Editing a minibinder against a bacterial DUF1499 protein

The target is a bacterial protein containing a DUF1499 domain. Its binding site centres on a hydrophobic loop, with a second loop and a few arginines nearby.

Target sequence: MVSEAPGKLTPCPDTPNCVSSLAGDKNHFIEPISYEGEKAVAQHELLGVLNSFNRVRIVEIEEDYIHAEFVSFIFRFVDDVEFYFDNAKKLIQVRSASRTGYSDLGVNRRRIEEIRKQFDQKEQPS

Starting binder, a helical design of 66 residues: NDYEELLKQMLILMSKMSEPLRIYFISTILEIIKEAKSDEELYDMLEEMVEDFAIYMIMLEEKKNQ

Predicted starting complex, target first:
């Protein structure tokens, strides 16, 4: 079941253009990102991953929280991507949601999975 | 990079567009062709554009149903 929601990761709305690791239903649920070692190192690695994406803006960094905006190529749709570090569990809880529209054609889910892939490569390079 | 599949997706989208949107779509393709600096960048930019237009068209369809 989902862990306690921190106040910054609000629940997904009833639209399919949101994924969250704290969601209780499978349509919005996505796995959190796991890390090992120090939280500060994991934060640094995550910020590096985020800054490698096109049209990303890091809008807030707090001790346990990161908020980024991703802007689409042509129509400049904004997706809010949020991360909360649950250091006791060594998990990064995530939420990725579009501000407008109904369907995102799976973009928010694919974005989180790509972030996970790149982050995992930094944690365990092969 | 599968240009054949990407082209099929573009044609499907264009068949569903209004004339003004189709003109804009084509114009955008031409700008990307001029701006891309490699075959890989060209493919990536076109794929990203196709995705963005597809989402936009769904949004337009949702507005009609409201």
């Amino acid at each position: 079941m989902v862990s306690e929601a921190p106040g910054k990761l609000t629940p997904c709305p009833d639209t399919p253009n949101c994924v969250s690791s704290l969601a209780g239903d499978k349509n919005h649920f996505i796995e959190p990102i796991s890390y090992e070692g120090e939280k500060a190192v994991a934060q640094h690695e995550l910020l590096g991953v985020l800054n490698s994406f096109n049209r990303v803006r890091i809008v807030e960094i707090e001790e346990d929280y990161i908020h980024a905006e991703f802007v689409s190529f042509i129509f400049r749709f904004v997706d809010d991507v949020e991360f909360y570090f649950d250091n006791a569990k060594k998990l990064i809880q995530v939420r990725s949601a579009s501000r407008t529209g109904y369907s995102d054609l799976g973009v928010n889910r694919r974005r989180i999975e790509e972030i996970r892939k790149q982050f995992d490569q930094k944690e365990q390079p092969s | 990079n599968d240009y054949e599949e990407l082209l099929k997706q573009m044609l499907i989208l264009m068949s569903k567009m209004s004339e003004p949107l189709r003109i804009y779509f084509i114009s955008t393709i031409l700008e990307i062709i001029k701006e891309a600096k490699s075959d890989e960048e060209l493919y990536d930019m076109l794929e990203e554009m196709v995705e963005d237009f597809a989402i936009y068209m769904i949004m337009l369809e949702e507005k009609k149903n409201q």

All structures and outcomes here are computed predictions, and none has been tested by experiment.

The binder's third helix lies across target residues S72 to F77, which include the hydrophobic loop, and reaches the target loop from T100 to L105. Its second helix also touches the hydrophobic loop. Every edit is in the binder, and each mutant is made from and compared with the current lead, the best design so far.

The first mutant, M49E, replaces a third-helix methionine that rests against target F73 and I74. Relative to the starting design, it is predicted to be a far poorer binder and is dropped. No reliable bound arrangement emerges, probably because burying a charge against hydrophobic side chains is costly.

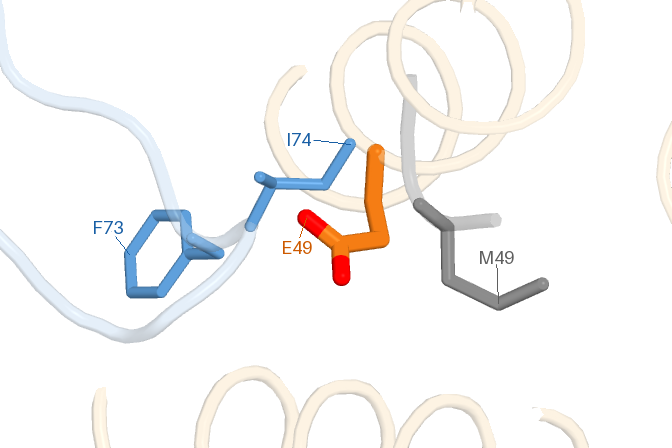
M49E is shown by target F73 and I74, with the old side chain gray, the new one orange and target residues blue. Dashes in these pictures mark polar contacts in a single prediction; a bond that most other predictions lack is treated as absent in the text.

I55L+K64A changes two third-helix residues: I55 touches target F77, D104 and L105, while K64 has no lasting contact. The predicted result is a gain in binding, and this mutant becomes the current lead. L55 keeps the same partners and A64 stays off the target. Binder E62 gains a hydrogen bond to the backbone of target S103, while binder M59 loses target T100. Leucine may seat the helix better, but neither edit is tested alone.

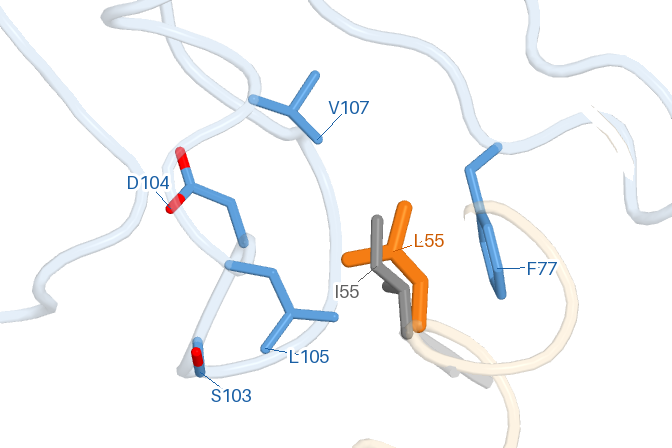
I55L is shown among target F77, S103, D104, L105 and V107.

D52E lengthens a third-helix aspartate that hydrogen bonds to target S72 and the backbone of I74 and F75. Binding is predicted to weaken sharply, so the lead stands. E52 still bonds to the loop and touches more of it, but binder M49 loses target F73 and binder L55 loses target F77. The extra methylene may push the neighbouring side chains out of place.

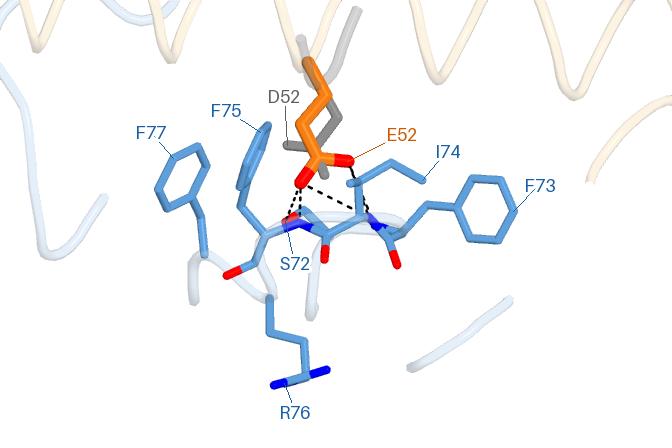
D52E is shown beside target S72 through F77.

F53I+E62L replaces a third-helix ring lying on target I74 and F75, along with a glutamate that touches target Y102 and bonds to the backbone of Y102 and S103. The pair is predicted to lower affinity greatly and is discarded. With no dependable model of the complex, the cause is uncertain, though isoleucine may cover the hydrophobic loop less well than a ring.

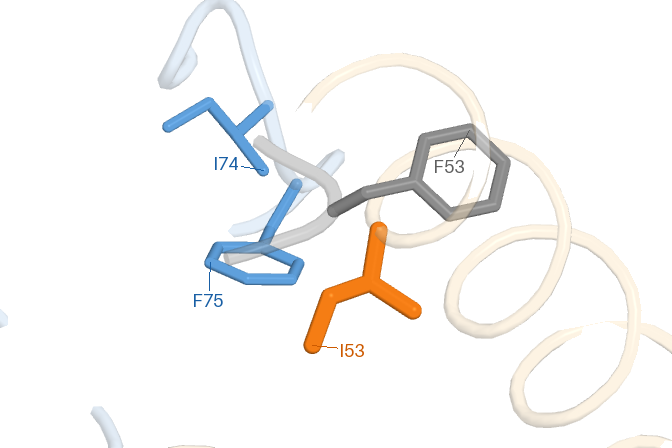
F53I is shown with target I74 and F75.

Y24F removes the hydroxyl from a second-helix tyrosine that contacts target I74 and F75. In the prediction it seems to help binding, and it joins the current lead. F24 touches the same residues, so the contacts do not explain the gain. Plausibly, a ring without a polar group is easier to bury here.

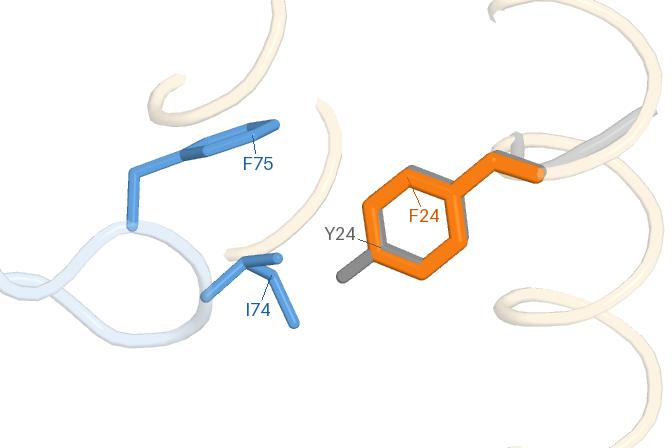
Y24F is shown with target I74 and F75.

L55F+E62R alters the leucine against target F77, D104 and L105 and the glutamate bonded to the backbone of target Y102 and S103. Relative to the current lead, the edits make a far poorer predicted binder and are not kept. F55 loses target L105 and reaches G101 and S103, and binder M59 also picks up target G101. R62 touches target Y102 without the hydrogen bonds. The ring may be too bulky for the leucine's place, although the charge reversal could contribute.

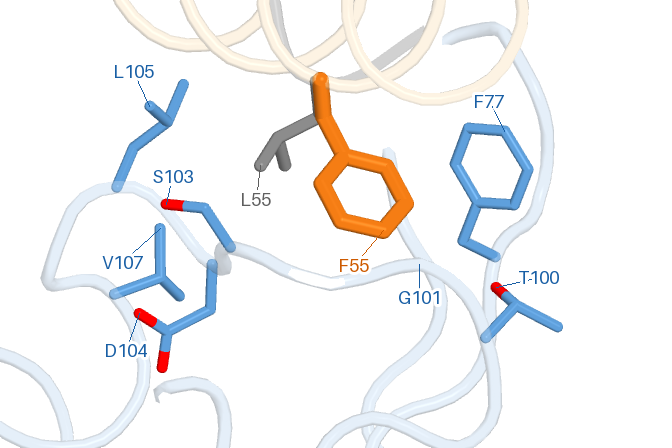
L55F is shown near target F77, G101, S103, D104 and L105.

E48D+F53T shortens a third-helix glutamate that forms a salt bridge with target R55 and touches F73, and replaces the ring on target I74 and F75. The computed result is a loss of binding, so the lead is unchanged. D48 retains both partners, whereas T53 reaches only target F75. Reduced hydrophobic cover is a likely cause, though the edits are not separated.

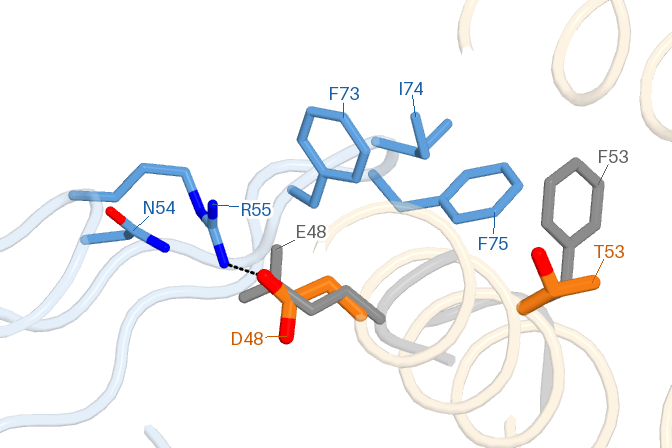
E48D+F53T is shown with target N54, R55, F73, I74 and F75.

E51D+D52E swaps neighbouring acids. Binder E51 touches V107 and pairs with R110 on a target helix, while D52 in this lead bonds to target S72 and the backbone of F73 to F75. The prediction calls binding much weaker, and the swap is dropped. E52 keeps those hydrogen bonds, but D51 makes no stable contact. D52E was already very damaging alone, so the cost of the lost salt bridge is unclear.

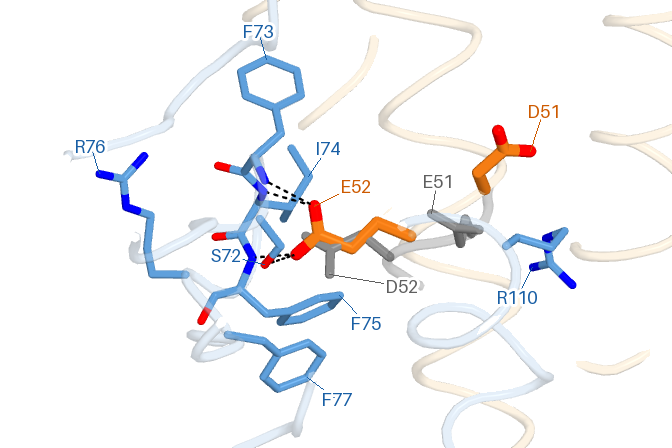
E51D+D52E is shown with target S72 through F77 and R110.

T28V puts a methyl in place of the hydroxyl on a second-helix threonine touching target I74. It is predicted to roughly preserve affinity, and the lead keeps threonine. V28 also touches target I74, suggesting that the shared branched shape matters more than polarity.

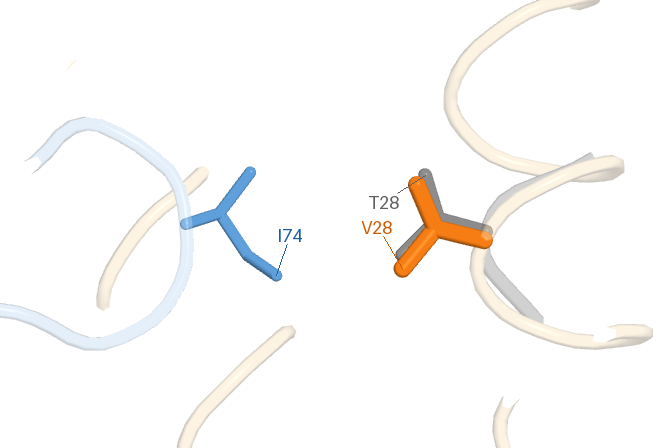
T28V is shown beside target I74.

D52N+F53P changes the aspartate bonded to the target's hydrophobic loop and the adjacent ring on target I74 and F75. As modelled, this seems to hurt binding badly, and it is set aside. The binder finds no convincing placement. Asparagine lacks the charge that suits backbone NH groups, and proline tends to break helices, so either could be responsible.

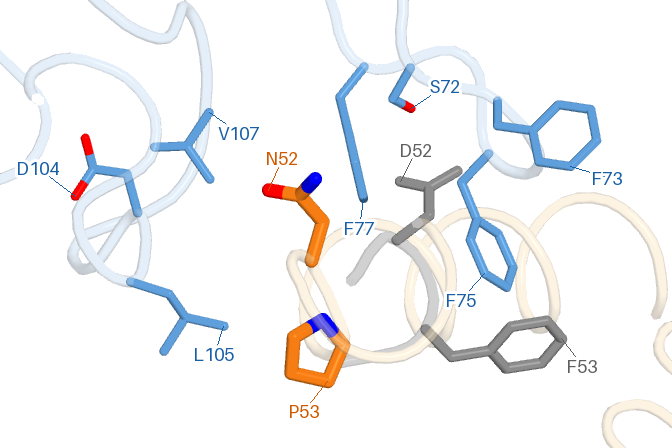
D52N+F53P is overlaid on the earlier design's pose near target S72, F73, F75 and F77.

D52M+F53Y edits the same loop-bonding aspartate and the same ring on target I74 and F75. The mutant is expected to bind far more poorly than the current lead, which stays. Again the complex is too uncertain to read. Methionine cannot reproduce the aspartate's hydrogen bonds, making it a likelier cause than the conservative tyrosine.

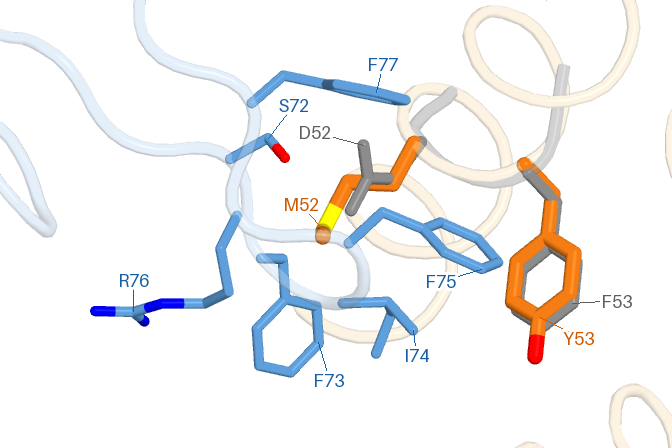
D52M+F53Y is overlaid on the earlier design's pose beside target S72 through F77.

E48Y+E62D changes the glutamate contacting target R55 and F73 and the one bonded to the backbone of target Y102 and S103. Predicted binding shows a large loss, and neither edit advances. Y48 touches target N54, R55 and F73 but forms no salt bridge. D62 still touches target Y102 but bonds only to S103, which binder I58 now also contacts. Losing the charge pair may matter most, but this mutant cannot establish that.

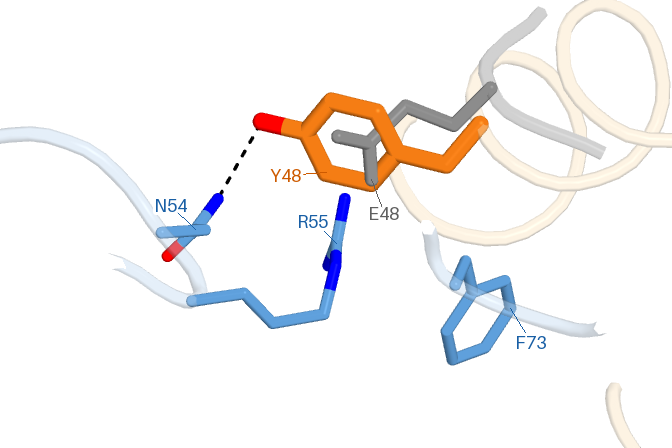
E48Y is shown with target N54, R55 and F73.

F53Y+E62Y places tyrosines at the ring on target I74 and F75 and at the glutamate bonded to target Y102 and S103. The binding prediction is about unchanged, so the current lead remains. Y53 keeps its partners, Y62 rests on target Y102 without the backbone bonds, and binder F24 loses target I74. Unless the edits offset each other, position 53 accepts either ring and the hydrogen bonds at 62 are dispensable.

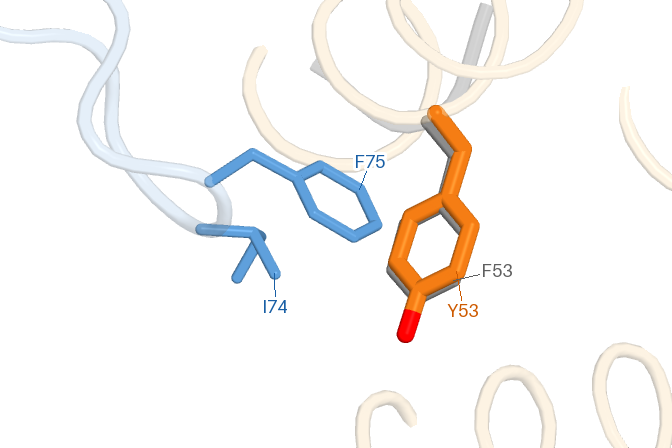
F53Y is shown with target I74 and F75.

D52F substitutes an aromatic ring for the aspartate that bonds to target S72 and the backbone of F73 to F75. It is predicted to be strongly affinity-lowering and is rejected. No trustworthy complex results. Despite its greasy side chains, the loop apparently needs a compact polar partner for its backbone.

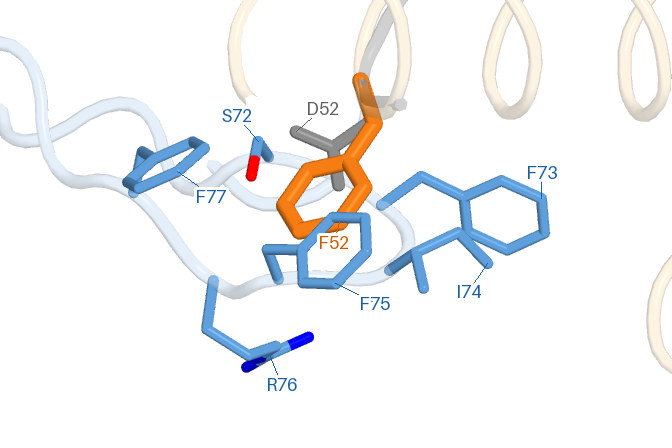
D52F is overlaid on the earlier design's pose beside target S72 through F77.

Y56M+M59K replaces a third-helix tyrosine on target F75 and F77 and a methionine that in this lead touches only target F77. The pair seems to help modelled binding, and it enters the current lead. M56 keeps the tyrosine's partners, while K59 retains target F77 and hydrogen bonds to the side chain and backbone of T100. Lysine's hydrocarbon stem and polar tip may suit this boundary between surfaces, though M56 could share the credit.

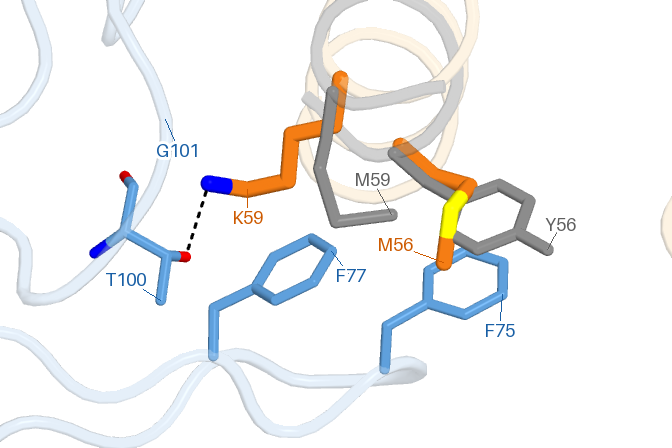
Y56M+M59K is shown with target F75, F77, T100 and G101.

F24W+D52A enlarges the ring on target I74 and F75 and trims the aspartate bonded to target S72 and the loop backbone. Relative to the current lead, it makes a far poorer binder in the prediction and is dropped. Its position on the target is unresolved. Loss of the carboxylate could suffice to explain this, so tryptophan cannot be judged separately.

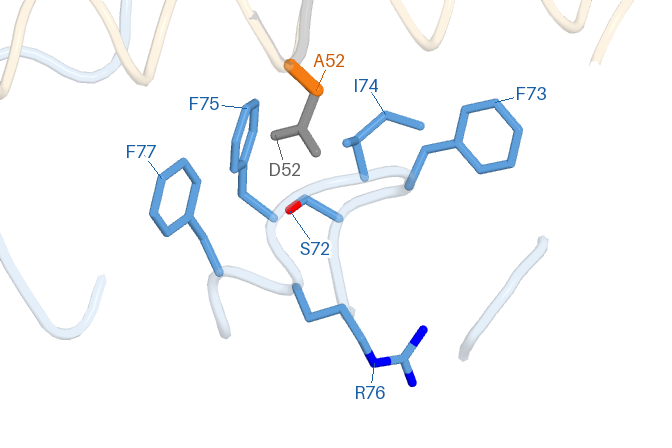
D52A is overlaid on the earlier design's pose beside target S72 through F77.

The best design carries Y24F+I55L+Y56M+M59K+K64A and is predicted to bind far better than the starting design.

Final sequence: NDYEELLKQMLILMSKMSEPLRIFFISTILEIIKEAKSDEELYDMLEEMVEDFALMMIKLEEKANQ

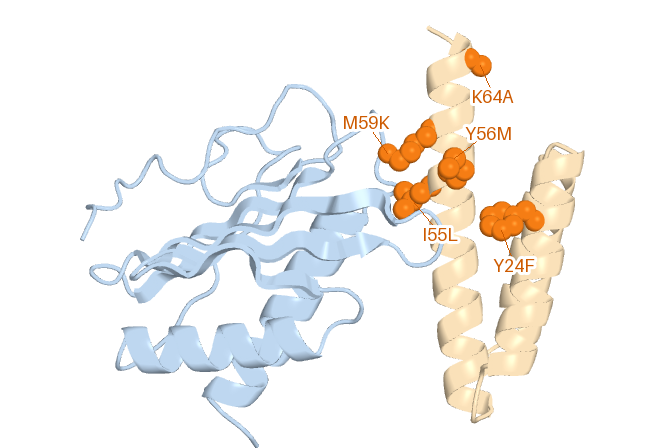
The final complex is shown with the target pale blue, the binder pale orange and the side chains that differ from the start as orange spheres.

Above all, the predictions favor aspartate at binder position 52, bonding to target S72 and the backbone of F73 to F75. Every mutant replacing it fares far worse, even with glutamate. Around it they favor hydrophobic cover for target F73, I74, F75 and F77, supplied by phenylalanine at binder position 24, methionine at 49, an aromatic ring at 53 and, in the best design, leucine at 55 and methionine at 56.

At the edges, the favored design has acids at binder positions 48 and 51 facing target R55 and R110, and lysine at 59 reaching target T100, although this evidence comes from paired edits. Binder position 28 accepts threonine or valine, and 62 appears to accept glutamate or tyrosine. The predictions argue against changing 52 or placing an acid at 49 and, less certainly, against removing the ring at 53, adding one at 55 or giving up the flanking salt bridges.